# Reading a minibinder interface on a citrate lyase accessory enzyme

A lone tyrosine, set on a strand among leucines and charged side chains, marks this site on citrate lyase holo-[acyl-carrier protein] synthase from Propionivibrio. The binder is a 63-residue helical miniprotein. All structures and effects on binding described here are predictions from a model, not laboratory measurements.

Target sequence: MNSLLDAREQRQAALLDVLRDGPEALVFVSLNIAGRDKWPDGAEAMFAWALRQTLAACAQSSPAVLAHDALGSYAIVFGTAAPELKRRMVSIESAEAAARLVDLDVYDASGIQIGRQELGLAPRTCLLCAEPAVDCMRAKRHPVEEVIARTHELLSNFRA

Starting binder: QPFNPFERKRIIYRILKILIKEGLKEEVEELVELFIFLDYENYSFDYHYYFTDDILEFLEEEA

Folding the sequences together gives this model.
Amino acid sequence: MNSLLDAREQRQAALLDVLRDGPEALVFVSLNIAGRDKWPDGAEAMFAWALRQTLAACAQSSPAVLAHDALGSYAIVFGTAAPELKRRMVSIESAEAAARLVDLDVYDASGIQIGRQELGLAPRTCLLCAEPAVDCMRAKRHPVEEVIARTHELLSNFRA
Amino acid sequence: QPFNPFERKRIIYRILKILIKEGLKEEVEELVELFIFLDYENYSFDYHYYFTDDILEFLEEEA
Repeated sequence: MNSLLDAREQRQAALLDVLRDGPEALVFVSLNIAGRDKWPDGAEAMFAWALRQTLAACAQSSPAVLAHDALGSYAIVFGTAAPELKRRMVSIESAEAAARLVDLDVYDASGIQIGRQELGLAPRTCLLCAEPAVDCMRAKRHPVEEVIARTHELLSNFRA
Repeated sequence: QPFNPFERKRIIYRILKILIKEGLKEEVEELVELFIFLDYENYSFDYHYYFTDDILEFLEEEA
């Protein structure tokens, strides 16, 4: 149990550490997998695809960090022009239905996350309905079992 | 020296671990709600749909 929270804490430490290298912007590449199994079948292929798309968009040949923890694989990729970088990441996250599981979080040089709202973009919708995902989560509109089932459906339909 | 957002999140995760260890379910729920609210104000974090689900699921199983 605490291994998931330890991984969340250590991911923040990794982000803090790379900011010391002074990047203009960065992308935290990860998957958002519902349930206790954070690396089910299909996750590796989806993560590899997401990382490849992010590296290309940032004009990088390799990530600054590539790691695997209790939450699965993650990468940190250096970039520039954080607001424009966020627009490109949103395009990747929207490339197909299965990419909904991909999180490409953009941070500026100060470690401030650039969100969709800041750019005038609609929030991401729920996996199961048309409402914003954060609203469904706060209202607990969907049983966790249905969210897990939808997550696995998206992974099984993904083709790199 | 400004308080770094990543240090803030690290502290919140540490507090959550302590509250879970002590079985303080209501306090965990309150902290998670405050954490989501702090991130939500700017729509900066529209991605962590399932963070609260795995913590809350654990609390329900341990109750």

Each candidate is made from, and compared with, the best design so far. Edits always refer to the binder, and target residues are labelled as such.

## Around the target's strands

I36V+F45D+Y47G is about level with the start by the score and is not kept. In helix 2, valine still rests on target M137. Loop residue 45 and helix 3 residue 47 begin without steady contacts; D45 now grazes target K86 and D105, and G47's backbone hydrogen-bonds to target N32. Binder D46 also approaches target D103, a like-charge pairing that may offset any gain.

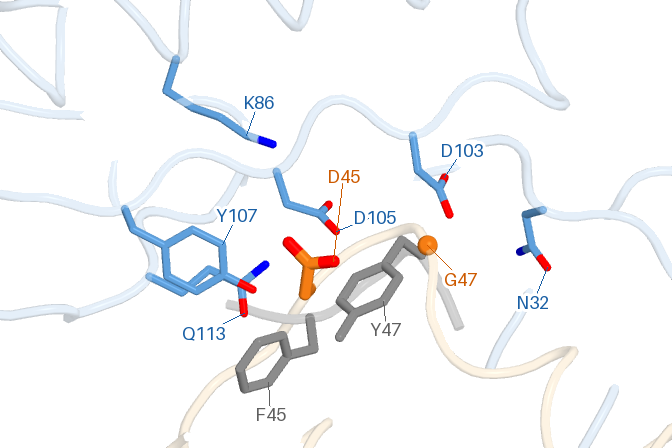
F45D and Y47G near target N32, K86, D103 and D105, with old side chains gray, new ones orange and target residues blue. Dashes in these pictures mark polar contacts in a single prediction; only those that persist from model to model count as bonds in the text.

L16I+Y47E also ties and is set aside. Isoleucine in helix 1 preserves leucine's hydrophobic contact with target L5. E47 puts a negative charge near target D105, while binder N4 gains a hydrogen bond to the target S110 backbone, so the effects may cancel.

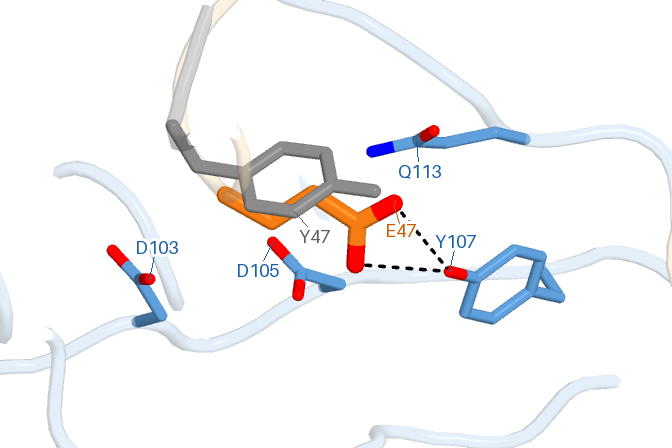
Y47E beside target D103, D105 and Y107.

## Contacts spread across the helices

Y13Q+Y49M+E61I is far inferior by the score. The model cannot place it reliably, so only the old contacts offer clues. Y13 in helix 1 lay against target R8, E9 and Q12, Y49 in helix 3 against target M137 and V147, and E61 only brushed target R36. Removing two broad rings plausibly costs packing.

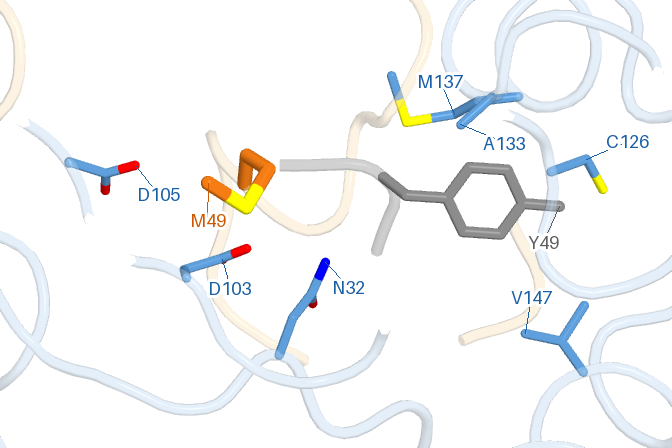
Y49M near target M137 and V147, with the variant laid onto the earlier pose.

By the score, R14A+E33R+F58K is inferior, and its placement is uncertain. It removes R14's contact with target E9 and replaces the helix 4 ring that covered target M1. It also turns an acid near target R138 into a base, which could repel. Any of the three may be responsible.

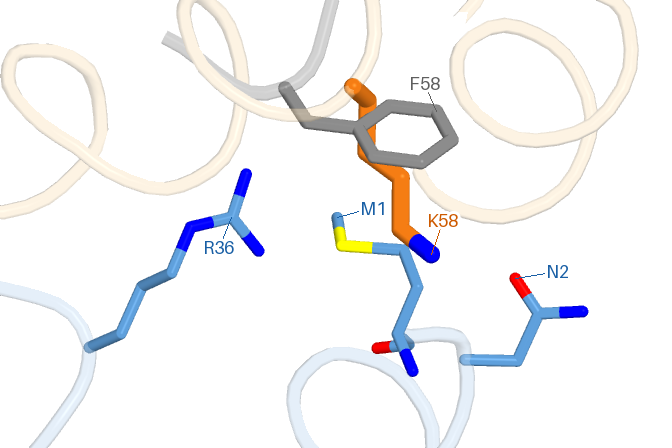
F58K near target M1, N2 and R36, with the variant laid onto the earlier pose.

Y43K+F51L leaves the score essentially unchanged and is dropped. Loop residue 43 trades a glancing contact with target P123 for a salt bridge to target E118, and binder F45 settles on target V134 and M137. Against that, L51 in helix 3 hardly reaches target R8, where phenylalanine packed, and binder Y13 loses target Q12.

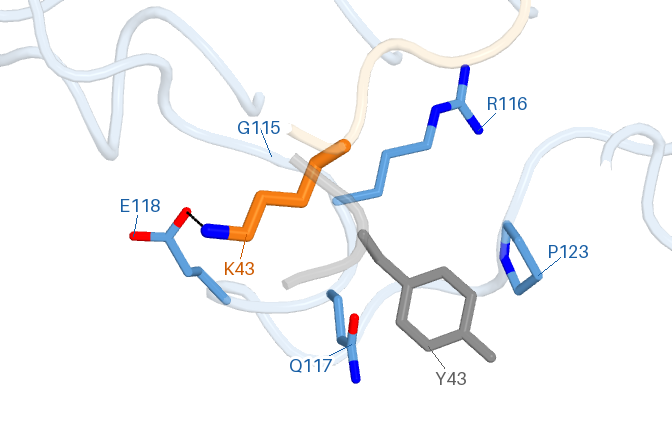
Y43K near target E118 and P123.

E7L+I55Q proves inferior, with no dependable binding geometry. E7 in helix 1 lay on target L16, and I55 in helix 4 only skimmed target L5. These modest contacts do not explain the decline.

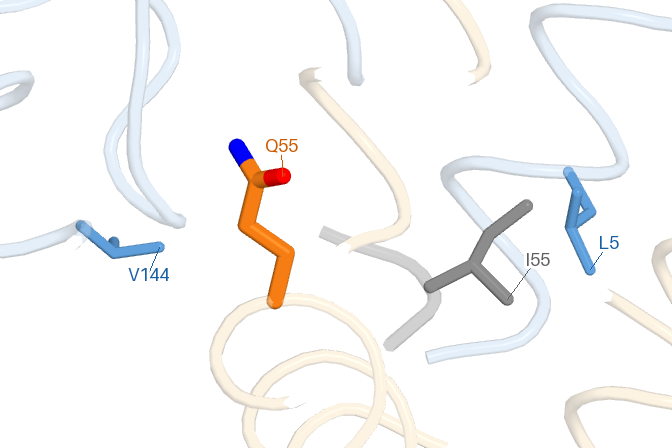
I55Q near target L5 and V144, with the variant laid onto the earlier pose.

## Along the target's first helix

Y13E+Y43N is far inferior by the score and finds no convincing position. Y43 had little contact to lose, whereas glutamate at 13 removes the ring spanning target R8, E9 and Q12 and could repel that E9. Both replacements of Y13 accompany large drops, suggesting the ring matters, though neither is tested alone.

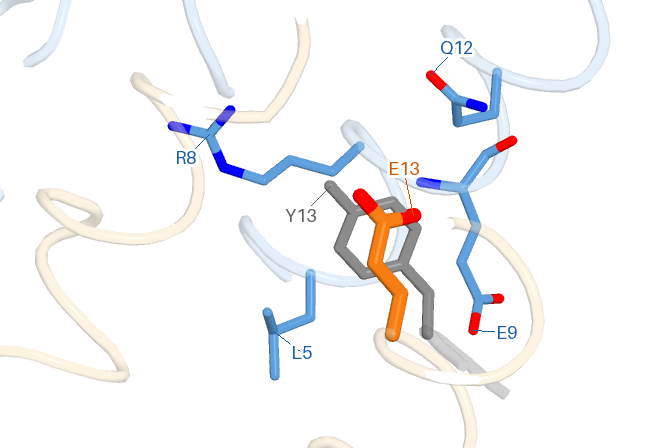
Y13E beside target L5, R8, E9 and Q12.

K9S+Y50L comes out far inferior, again without a trustworthy placement. Serine is probably too short to reproduce K9's contact with target Q12. Leucine replaces the helix 3 ring that covered the target's N32, I33 and A34 loop. The two effects cannot be separated.

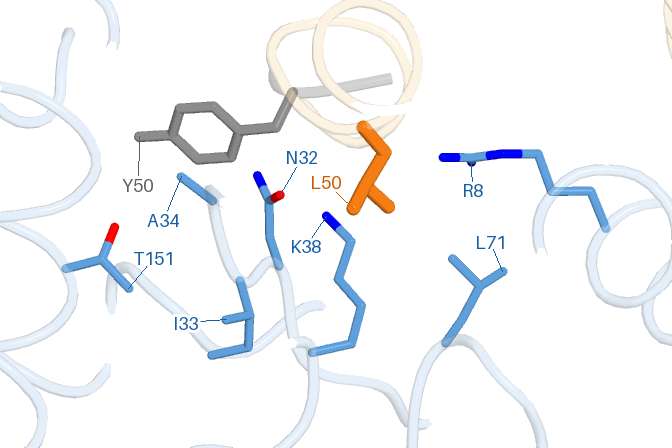
Y50L near target N32, I33 and A34.

For F6M+F45V, the score is about the same, and the starting design stays. Flexible methionine in helix 1 keeps all of phenylalanine's partners: target Q12, L15, L16, L19, Y107 and G111. This largely hydrophobic patch apparently needs no ring from the binder. V45 only grazes target D105 and Q113, and binder D46 gains a salt bridge to target R100.

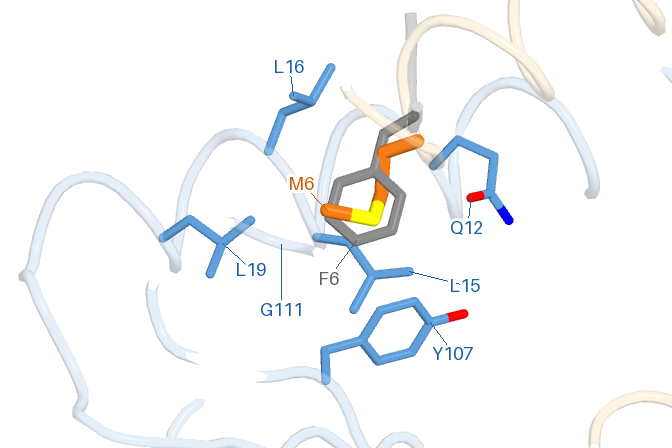
M6 of the F6M edit among target Q12, L15, L16, L19, Y107 and G111.

K17Y+Y43S is far inferior, and the model is unsure where it sits. K17 in helix 1 packed on target L5 and formed salt bridges with target D6 and E9. Neutral tyrosine cannot supply those charge pairs, a likelier cause than losing Y43's faint contact.

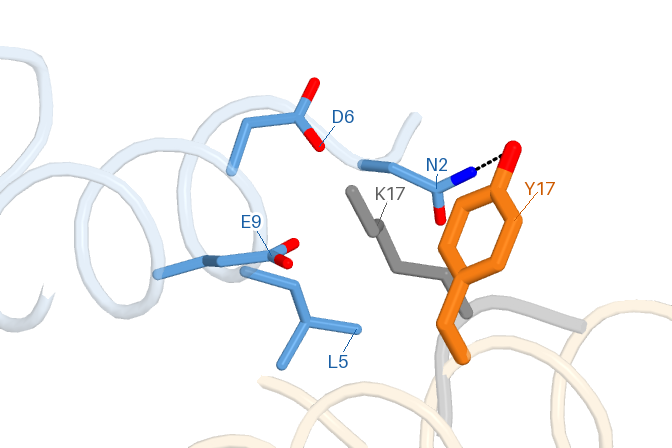
K17Y near target L5, D6 and E9.

## The tyrosine patch and the flanking loops

F6V+F45D is superior by the score and becomes the best design so far. The smaller valine loses target L19 but retains the rest of the patch, including target Y107. D45 lies loosely near target K86, R116 and R124, basic residues that should suit an acid better than a ring. Binder R10 gains a salt bridge to target E9, and binder K17 packs on target D6. F45D also appeared in a tie, so it cannot simply be given the credit.

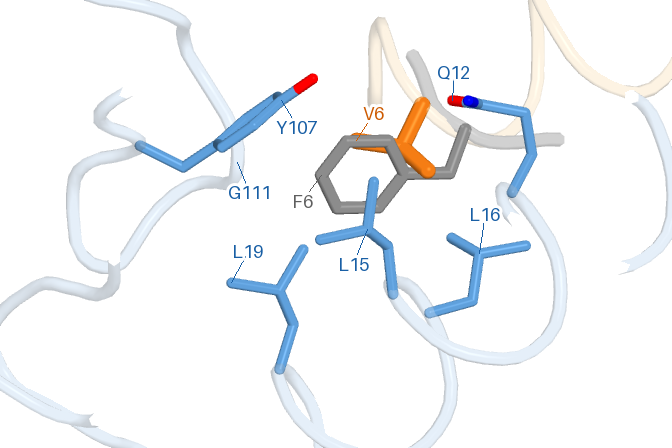
F6V among target Q12, L15, L16, L19, Y107 and G111.

Built on that design, Y43K+Y49E+D53E is superior again, and all three edits carry forward. In helix 4, E53 keeps aspartate's hydrogen bond to the target G35 backbone and its salt bridge to target K38. Its extra methylene may be what adds packing on target L4, G35 and R36. K43 remains peripheral, near target Q113, and E49 gives up target M137 and V147 to skim target R8.

The binder also shifts: its F51 takes over target M137, its T52 meets target L5, and its Y50 leaves target N32 and A34. The gain may belong to this whole rearrangement, and it shows that the ring at 49 is dispensable here.

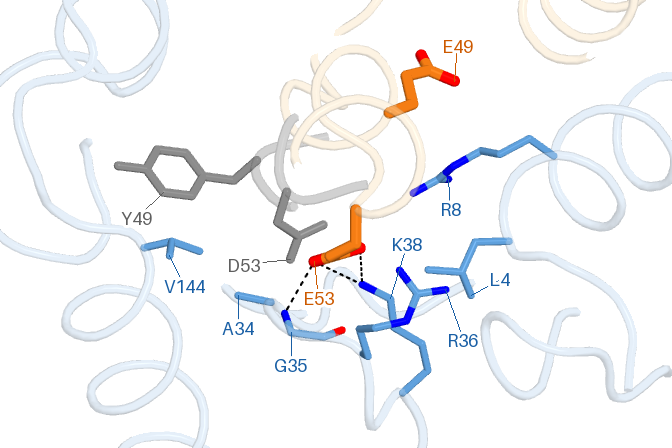
D53E and Y49E near target L4, R8, G35, R36 and K38.

Y50N+E57D is inferior by the score and is discarded. Y50 by now has no steady contact, while asparagine hydrogen-bonds to target N32 and the target I33 backbone and touches target A34. D57 in helix 4 keeps the salt bridge to target R36. However, the binder moves, breaking contacts from its P5, K17 and H48 to target G111, D6 and N32, respectively. Those losses may outweigh the local gains and some new packing elsewhere.

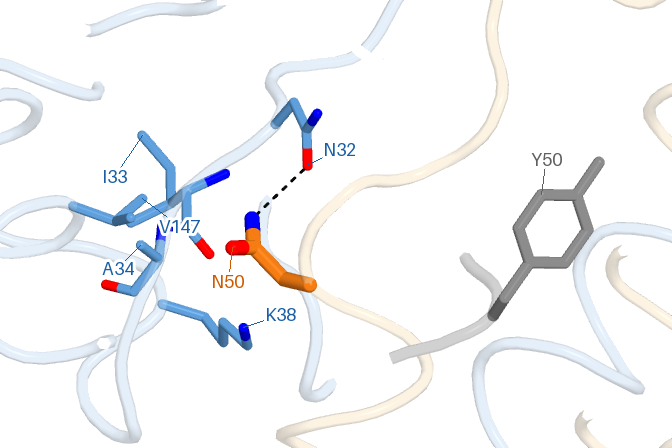
Y50N near target N32, I33 and A34, with the old binder laid onto the new pose.

## Helix 1 and helix 4 at the edges of the site

The score rates R10E+K17R+F51L far inferior. In helix 1, E10 still touches target Q12 and A13, but its salt bridge to target E9 becomes a like-charge encounter. R17 preserves both of lysine's salt bridges, and L51 loosens the contact with target M137. Binder H48 and D54 lose contacts too. The charge reversal is the leading suspect, though it is not isolated.

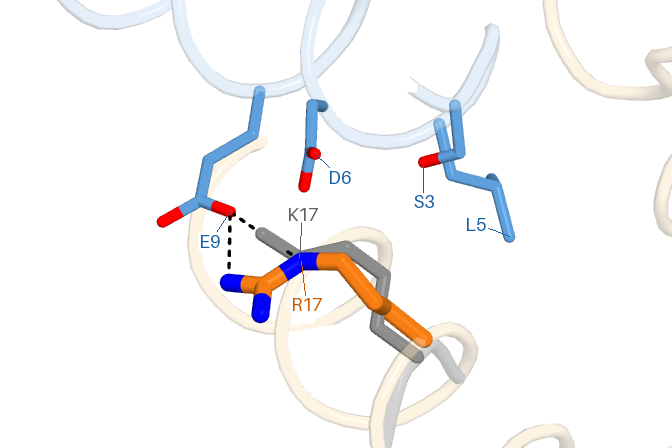
K17R near target L5, D6 and E9.

P5D+Y40D is superior by the score and becomes the best design so far. At the start of helix 1, proline packed on target G111 and I112. D5 keeps I112, packs on target Q113, and forms a backbone-to-backbone hydrogen bond with target G111 and another bond to the target Q113 backbone. Unlike proline, aspartate has a backbone NH to donate, which may explain the closer fit. Binder N4 also engages target S110 and G111. In helix 2, position 40 goes from no steady contact to brushing target Q117, so it probably contributes less.

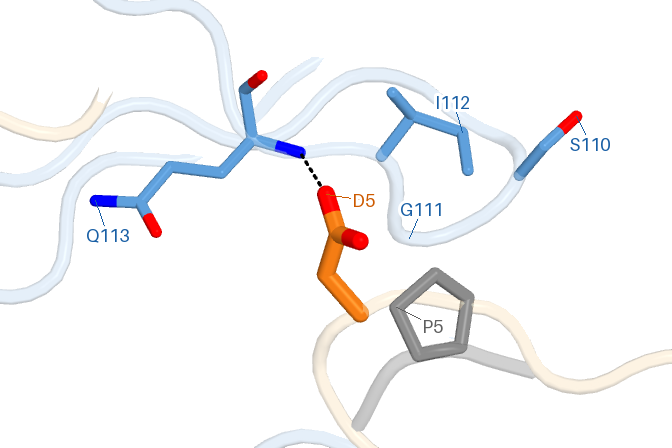
P5D beside target S110, G111, I112 and Q113.

E53N+D54V is far inferior by the score and is not kept. E53 held target G35 and K38, while D54 hydrogen-bonded to the backbone of target S3, L4 and L5 and paired with target R36. An acid suits the exposed backbone NH groups at the start of a helix, and valine's side chain cannot accept such bonds. Neither replacement keeps a steady contact and the binder shifts, suggesting that this acidic pair anchors helix 4.

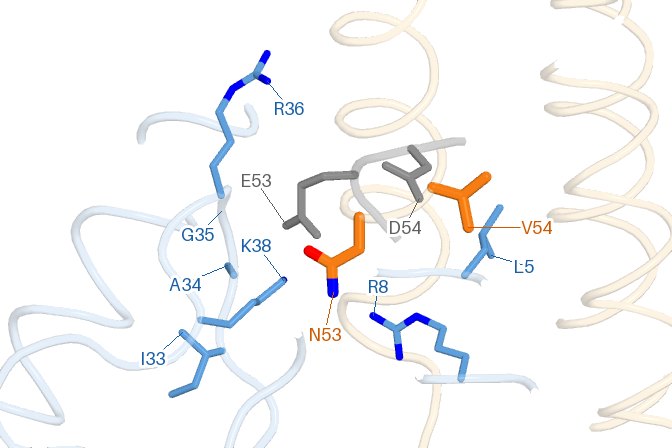
D54V and E53N near target L5, G35, R36 and K38.

## What this target wants from a binder

The best design overall carries P5D+F6V+Y40D+Y43K+F45D+Y49E+D53E. It is far superior to the start by the score, and its interface is predicted with confidence.

Final binder: QPFNDVERKRIIYRILKILIKEGLKEEVEELVELFIFLDDENKSDDYHEYFTEDILEFLEEEA

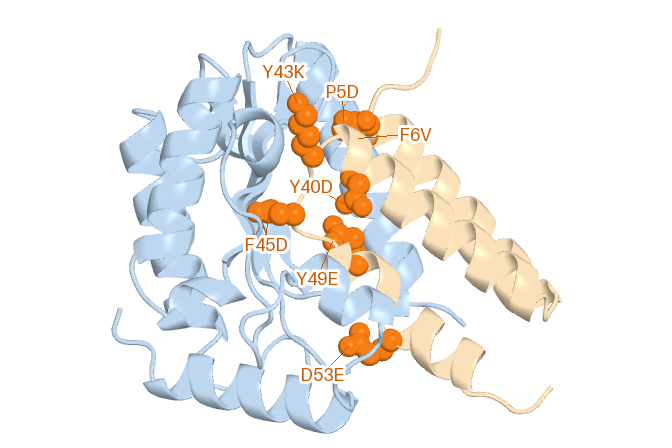
The whole final complex, with the target pale blue, the binder pale orange and side chains that differ from the start as orange spheres.

The predictions favor a binder whose helix 1 follows the target's first helix. That means a hydrophobic residue at 6, where valine suffices, against target L15, L16 and Y107; a ring at 13; and bases at 10 and 17 near target E9 and D6. At 5, they favor a residue able to hydrogen-bond with the backbone of the target's G111 loop.

Acids suit the other anchors: binder E53, D54 and E57 meet target K38, R36 and the start of the first helix, while binder D45 and D46 pair with target R116 and R124. Binder Y47 and F51 cover target M137.

The changes to avoid are placing acids beside target E9, removing the ring at 13 or the charge at 17, and neutralizing 53 and 54 together. Because edits always come in groups, each of these preferences remains an inference about predicted binding.